Side-chain swaps in an antibody Fv against a dATP/dGTP diphosphohydrolase domain

The target is the dATP/dGTP diphosphohydrolase N-terminal domain-containing protein from a marine sediment metagenome.

Target sequence (residues written without a prefix): MNERDRLLRTAIFDEIDTERKRDEELWGHEFDNKNTPNDWVTFVIWYLSRMADVNPLRRDGGKGYSTHYRLNIIKAAVVIVAAIEAFDRAQGAVKRHYE

Starting Fv (heavy chain H: and light chain L:, each numbered sequentially): VH: EVQLQQSGPVLVKPGASVKISCKASGYGSTLFLVHWVRQSNGKSLEWIGRIETKDGKTSYKHNFKDKASLTVDKSSSTAYMELHSLTSEDSAVYYCARLLMDYWGQGTTLTVSS VL: QAVVTQESALTTSPGETVTLTCRSSTGAVGTDYTANWVQEKPDHLFTGLIAGTRIRLPGVPARFSGSLIGDKAALTITGAQTEDEAIYFCALEKDYVLVFGGGTKLTVL

Predicted starting complex, target first:
């Protein structure tokens, strides 16, 4: 993986982390822990459905559609991160014997 | 399995206001977004609006902007719809529905009668 | 304002494939609108089936699918079952506002 691709990926992870922290301030872990796996899937579907039938390039490659597409994909990724965190907390993922 | 429990049936006179509640219970008591829909004469559905629980953002169908007010209480996992200036044409069954309309409340019958 | 149109009634038999459609008077599904499909069973038992035109919701049987046919949204039931007898509503969304169609009564004989 070349340096440009590494930097691009790092910037994406940083953006997701920033958005995750903002959502965490609004909801907190006590609300996230009440969601089932099906709830988390439904929340991801919410963001993906905003783009499911809209071609991001349809408006002659317009920046508005591309930005809307990217925003919802990032939001979906943030929800997926929250879902993984909630799953790991429920499993006691920091077991003292990951040994 | 989330359950959406709505408040009981309401009989009021024209000109009144009412507030209908929709409480999420069971495992998934967190509401993220709630739609409100009414069904008149047991047939047609009308979307009234929705509220996002995160920040209280609302969207209304234009003809309901002055008719309905949506609120939510995150701590109790309860969404509310207040209906104003009721007329007999507002008599219907009112439903709340979660997010992608995957789960619905049992309905609240509103009768506006002189 | 948009008028959302569905077939008023359709009849099918167990094991058959049936397709319900949904269209807007003011635009195309896929371009201007996304579609949501909801099932109403007797005694006002509502359940969501499809969101974002194509996405089957968790727990919905695999025989249900969403698609486009030209400018219309389509709900297809592949291998219909007697329990699928219900009223099916579509809701078309544009600019954060939803409009329901009149519903299709599906009879499975």
């Amino acid at each position: 993986m070349n340096e440009r691709d590494r930097l691009l990926r790092t910037a994406i992870f940083d953006e997701i982390d920033t958005e995750r922290k903002r959502d965490e301030e609004l909801w907190g872990h006590e609300f996230d822990n009440k969601n089932t796996p099906n709830d988390w899937v439904t929340f991801v579907i919410w963001y993906l459905s905003r783009m499911a039938d809209v071609n991001p390039l349809r408006r002659d490659g317009g920046k508005g559609y591309s930005t809307h597409y990217r925003l919802n994909i990032i939001k979906a990724a943030v929800v997926i991160v929250a879902a993984i965190e909630a799953f790991d907390r429920a499993q006691g993922a920091v077991k003292r014997h990951y040994e | 399995e989330v359950q959406l429990q709505q408040s009981g049936p309401v009989l009021v006179k024209p000109g009144a206001s009412v507030k209908i509640s929709c409480k999420a219970s069971g495992y998934g008591s967190t509401l993220f977004l709630v739609h409100w829909v009414r069904q008149s004469n047991g047939k047609s559905l009308e979307w009234i609006g929705r509220i996002e629980t995160k920040d209280g953002k609302t969207s209304y169908k234009h003809n309901f902007k002055d008719k309905a007010s949506l609120t939510v209480d995150k701590s109790s996992s309860t969404a509310y719809m207040e209906l104003h200036s009721l007329t007999s044409e507002d008599s219907a069954v009112y439903y709340c529905a979660r997010l992608l309309m995957d789960y619905w409340g049992q309905g609240t019958t509103l009768t506006v009668s002189s | 304002q948009a008028v959302v149109t569905q077939e008023s009634a359709l009849t099918t038999s167990p094991g058959e494939t049936v397709t319900l459609t949904c269209r807007s008077s003011t635009g195309a599904v896929g371009t201007d609108y996304t579609a949501n499909w909801v099932q109403e069973k007797p005694d006002h038992l509502f359940t969501g089936l499809i969101a974002g035109t194509r996405i089957r919701l968790p727990g919905v049987p695999a025989r249900f699918s969403g698609s486009l046919i030209g400018d219309k949204a389509a709900l297809t039931i592949t291998g219909a079952q007697t329990e699928d007898e219900a009223i099916y509503f579509c809701a078309l969304e544009k600019d954060y506002v939803l409009v329901f169609g009149g519903g299709t009564k599906l009879t499975v004989l």

All structures and binding outcomes here are computed predictions, with no affinity measurements behind them.

The first candidate is H:T30K/H:F32I/H:L100A. In heavy CDR1, H:T30 rests on F31 and H:F32 on F43, while H:L100 in CDR3 lies against T42, I45 and W46. The candidate is predicted to bind more tightly and becomes the baseline. H:K30 keeps F31, adds W27 and forms a salt bridge with D32. H:I32 still meets F43, and H:A100 retains only W46. Lysine plausibly suits this spot because its carbon chain can lie along aromatic rings while its tip reaches an acid, though the three swaps share the credit.

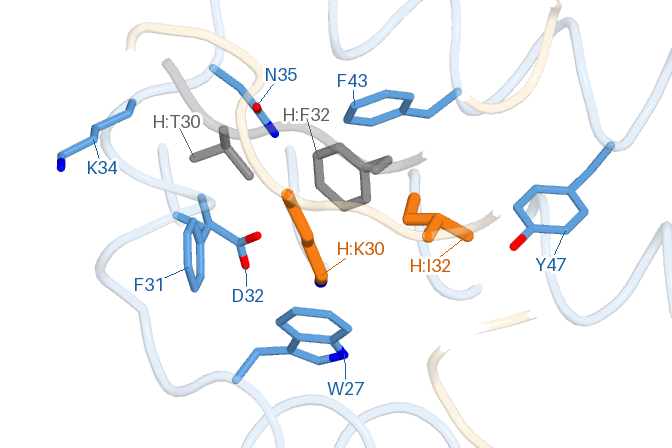
H:T30K and H:F32I near W27, F31, D32 and F43, with old side chains gray, new ones orange and target residues blue. Dashes in these pictures mark polar contacts in a single prediction; the description keeps to bonds found in a majority of the models.

Next comes H:L99I/L:Y96D. H:L99 contacts F43 and W46, and L:Y96 in light CDR3 leans on H68 and hydrogen-bonds to it. Predicted binding is much tighter, and both swaps join the baseline. H:I99 extends its contacts to Y47, while L:D96 keeps the hydrogen bond and gains a salt bridge with R50. A closer fit to the aromatic helix face and a new partner for the arginine could both contribute.

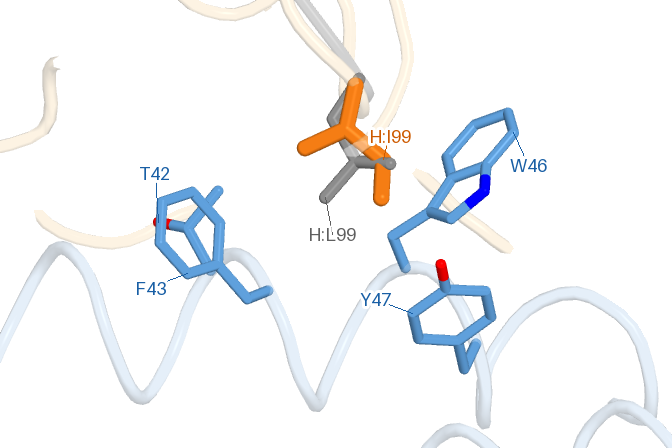
H:L99I beside T42, F43, W46 and Y47.

L:G30Q/L:G52S replaces two glycines, with L:G30 grazing A52, D53 and V54, and L:G52 grazing S49 and A52. This pair is predicted to destabilize the complex greatly, so the baseline stands. L:Q30 finds no lasting partner, and L:S52 settles against S49. The contacts do not explain the loss, but these loops may need glycine's small size or backbone freedom.

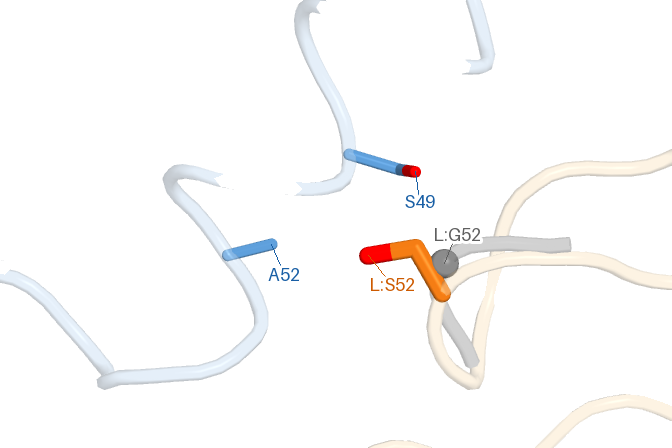
L:G52S next to S49 and A52.

In L:T34P/L:E93D/L:D95M, the threonine only skims S49, R50 and A52, the glutamate pairs with R50, and the aspartate has no regular target partner. The candidate is predicted to bind more tightly, and all three swaps are carried forward. L:P34 sits against R50, the shorter L:D93 preserves the salt bridge, and L:M95 reaches Y65 and H68. The binder's H:R50 also no longer lies close to the target's R50. Added nonpolar contact and less charge repulsion are both likely contributors.

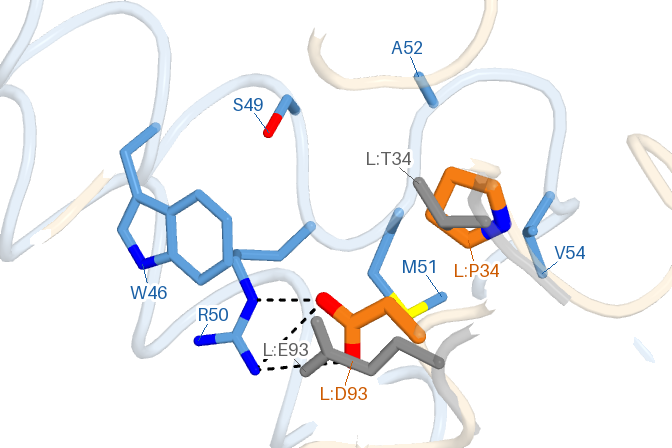
L:T34P and L:E93D near W46, S49, R50 and A52.

H:L33N/L:G30R/L:D32L alters a leucine that brushes W46, the glycine near D53 and an aspartate paired with R58. Much weaker binding is predicted, and the swaps are dropped. H:N33 gains a hydrogen bond to Y47, but L:R30 hardly reaches D53. L:L32 touches R58 without answering its charge, and the backbone hydrogen bond from L:T31 to R58 disappears. The loosened hold on R58 is a likely cost.

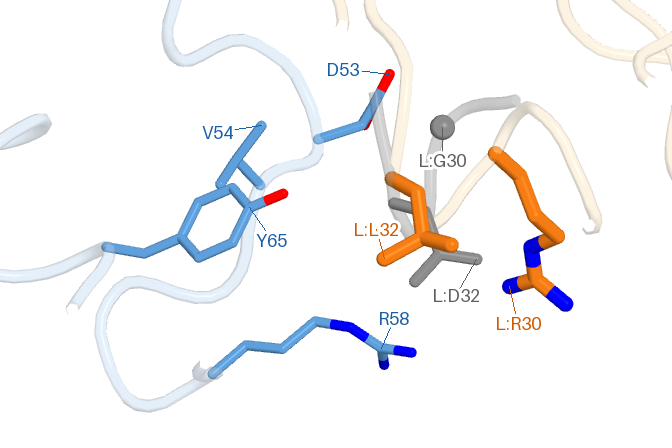
L:D32L and L:G30R near D53, V54 and R58.

Candidate H:R98W/L:I55M/L:P58T involves both chains. H:R98 bridges to D39 and lies on F43, L:I55 touches I45, and L:P58 nestles among N38, V41, T42 and I45. The set is predicted to destabilize the complex severely and is discarded. The modelled binding arrangement is too uncertain to describe new contacts. Tryptophan cannot form the D39 salt bridge, which may matter, but no swap can be singled out.

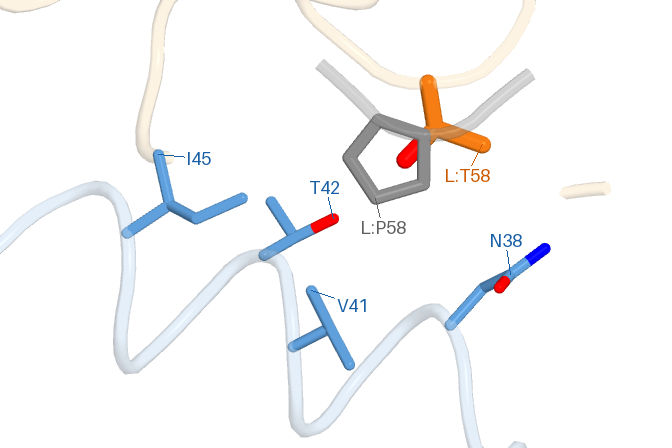
L:P58T among N38, V41, T42 and I45.

H:I99L/L:P34S/L:D96E revisits the isoleucine on F43, W46 and Y47, along with the proline and an aspartate that meet R50. It is predicted to bind far more weakly, leaving the baseline in place. H:L99 reaches the same rings, and L:E96 keeps the salt bridge while also engaging H68. Only L:S34 clearly loses contact. Such similar contacts explain little, so exact side-chain shape or proline's rigidity may be at work.

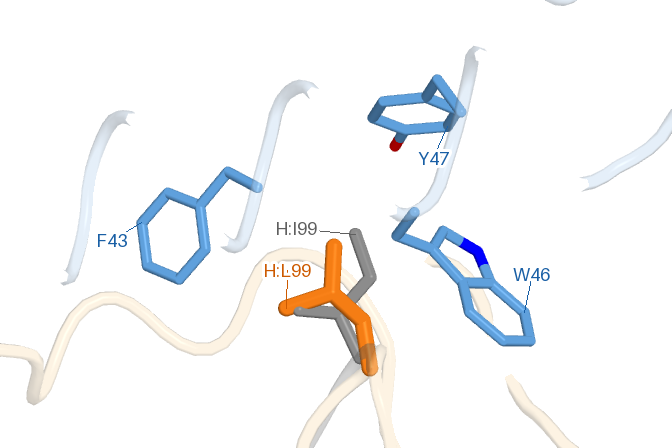
H:I99L against F43, W46 and Y47.

With H:L33K/L:I55L/L:D96N, the starting points are a light touch on W46, a nonpolar contact with I45 and a salt bridge to R50, respectively. The prediction is for much weaker binding, and the candidate is set aside. H:K33 lies along W46 and Y47, and L:L55 adds S49, but L:N96 offers R50 only a hydrogen bond. H:R50 again approaches R50. Removing an acid and adding a base probably leaves this region too positive.

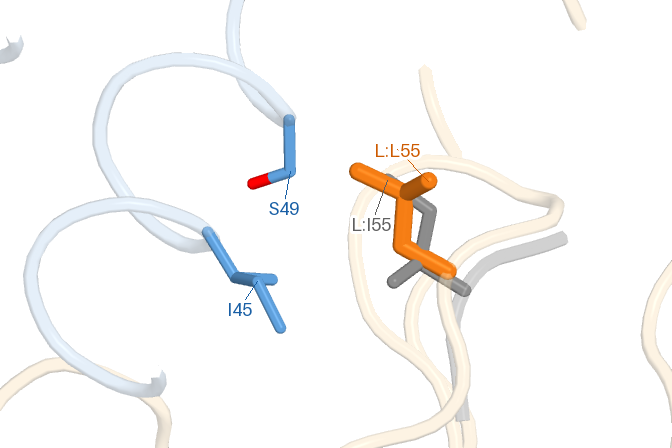
L:I55L beside I45 and S49.

H:K30R/L:P34I/L:D93L changes the lysine that now spans D23, D32, W27 and F31, the proline on R50 and the other aspartate paired with R50. These swaps are predicted to destabilize the complex markedly and are not kept. H:R30 reproduces the lysine's contacts, and L:I34 spreads over S49 through A52 and V54. L:L93 touches R50 but cannot form a salt bridge, and H:R50 draws near once more. Broader contact apparently fails to repay the lost charge pair.

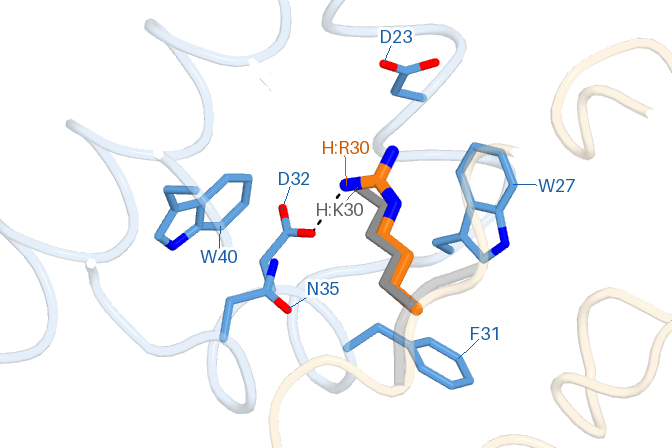
H:K30R among D23, W27, F31 and D32.

In H:L31I/H:K54R/L:T31V, the leucine grazes W27 and the threonine's backbone hydrogen-bonds to R58. H:K54, in heavy CDR2, makes a salt bridge and a hydrogen bond with E19 and rests on R22 and D23. Predicted binding is essentially unchanged, and the baseline is retained. H:I31 meets W27 more fully, H:T53 gains a hydrogen bond to W27, and L:V31 keeps the backbone bond. H:R54 makes only glancing contacts. Either gains offset losses or the E19 pairing is dispensable.

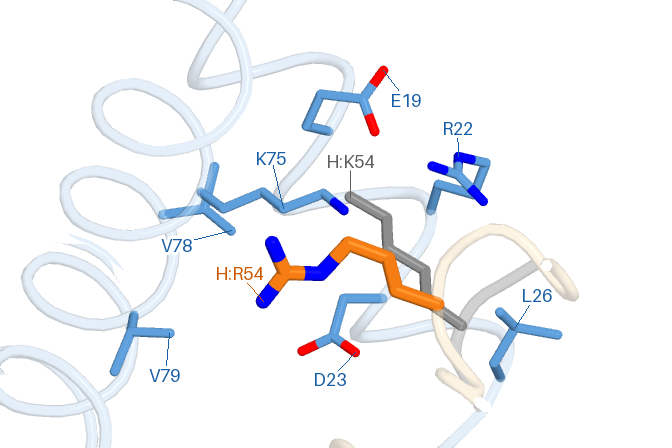
H:K54R near E19, R22, D23 and L26.

H:E52Y/L:T31V/L:R54S pairs that same threonine swap with changes to two charged residues. H:E52 bridges to K75 and hydrogen-bonds to Y47, and L:R54 bridges to D53. The candidate is predicted to bind much more weakly and is abandoned. H:Y52 merely skims W46, Y47 and R50, while L:S54 and L:V31 have no consistent target contact. Since the valine was tolerated in the previous combination, the lost salt bridges are the likelier cause.

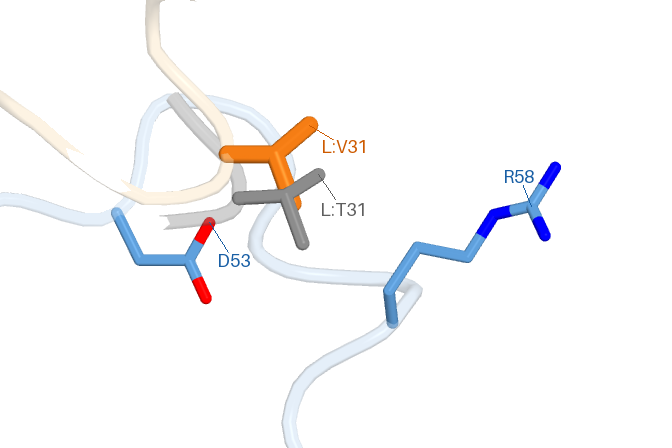
L:T31V near D53 and R58.

L:T53G/L:M95R replaces a threonine just within reach of D53 and the methionine lying on Y65 and H68. A large destabilization is predicted, so neither swap stays. L:G53 loses touch with the target, and L:R95 keeps only Y65. Elsewhere, the hydrogen bonds from H:E52 to Y47 and from L:T31 to R58 vanish. An extra positive charge may sit poorly near this basic part of the target, though the glycine could also unsettle its loop.

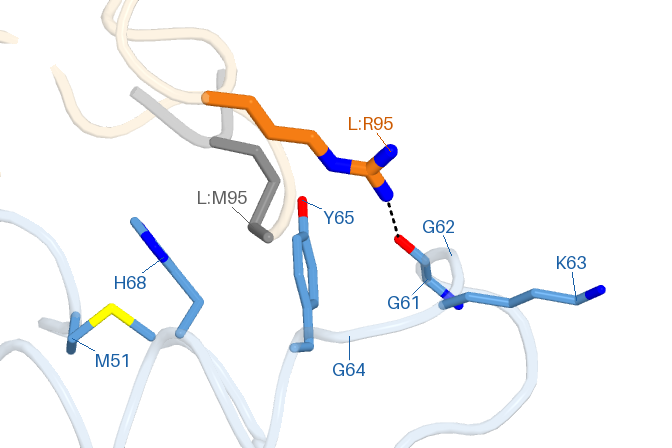
L:M95R beside Y65, H68 and the loop containing K63.

Candidate H:K30T/H:I99V/H:D102S shortens the lysine serving D23, D32, W27 and F31, the isoleucine on F43, W46 and Y47, and an aspartate at the edge of T42. It is predicted to bind far more weakly and is not adopted. H:T30 manages only a hydrogen bond to the F31 backbone, H:V99 gives up Y47, and H:S102 remains marginal. Lost reach at H:30 and H:99 is a reasonable explanation.

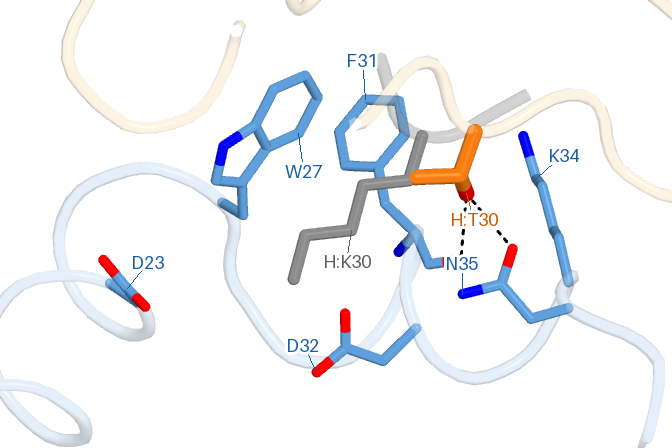
H:K30T near D23, W27, F31 and D32.

H:T53I/H:K54P/H:R98K alters the threonine on W27, the lysine paired with E19 and the arginine engaging D39 and F43. Here the complex is predicted to be strongly destabilized, and the baseline holds. H:I53 still touches W27, H:P54 loses E19, and H:K98 keeps D39 but leaves F43. Because losing the E19 pairing was tolerated earlier, proline's constraint on the backbone or the missing F43 contact seems more suspect.

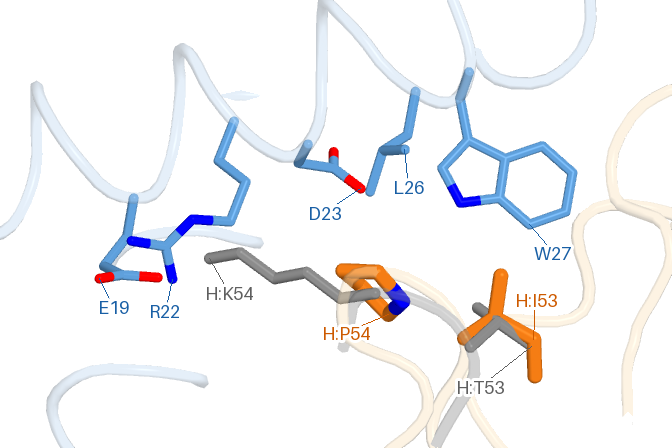
H:K54P and H:T53I near E19, D23, L26 and W27.

H:K54R/L:T31A/L:G52R again changes the lysine at E19 and the threonine bonded to R58, together with the glycine skirting S49, A52 and D53. Binding is predicted to be much weaker, and the set is left behind. H:R54 bridges to E19 and D23, although it lies near R22. L:A31 loses R58, and L:R52 presses against S49 and R50, hydrogen-bonding to the S49 backbone. H:K54R appeared earlier without a net penalty, which points toward the light-chain swaps, especially a bulky cation beside R50.

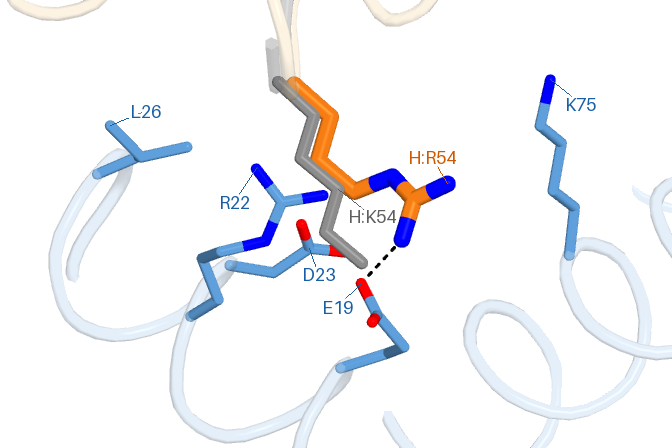
H:K54R among E19, R22, D23 and L26.

The best design overall is the fourth candidate, carrying H:T30K/H:F32I/H:L99I/H:L100A and L:T34P/L:E93D/L:D95M/L:Y96D. It is predicted to bind much more tightly than the starting Fv, with a confidently modelled interface.

Its sequence is: VH: EVQLQQSGPVLVKPGASVKISCKASGYGSKLILVHWVRQSNGKSLEWIGRIETKDGKTSYKHNFKDKASLTVDKSSSTAYMELHSLTSEDSAVYYCARIAMDYWGQGTTLTVSS VL: QAVVTQESALTTSPGETVTLTCRSSTGAVGTDYPANWVQEKPDHLFTGLIAGTRIRLPGVPARFSGSLIGDKAALTITGAQTEDEAIYFCALDKMDVLVFGGGTKLTVL

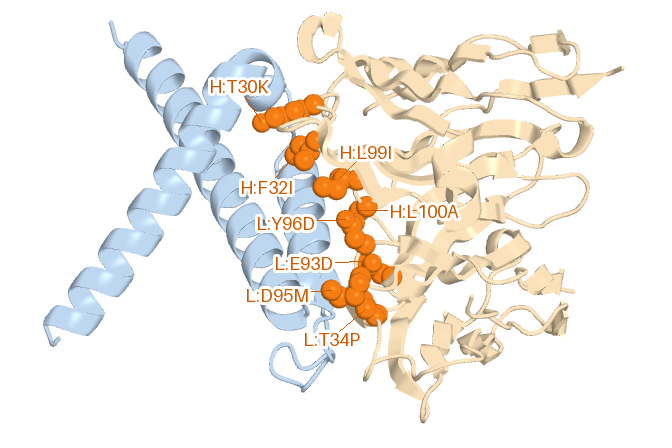
The whole final complex, with the target pale blue, the binder pale orange and side chains that differ from the start as orange spheres.

The predictions favor a nonpolar core surrounded by matched charges, although grouped swaps leave each position's share uncertain. The aromatic face of F43, W46 and Y47 is best served by isoleucines at H:32 and H:99, with alanine sufficient at H:100. L:I55 and L:P58 cover I45, L:P34 rests on R50, and L:M95 supplies a flexible nonpolar chain for Y65 and H68.

Among the charges, the predictions favor aspartates at L:93 and L:96 for R50, with further acids at L:32 for R58 and H:52 for K75. They favor a long basic side chain at H:30, crossing W27 and F31 toward D23 and D32, and arginines at H:98 for D39 and L:54 for D53. They weigh against removing these salt bridges, adding positive charge around R50, enlarging L:G30 or L:G52, and assuming that a conservative swap or a broader contact will preserve binding.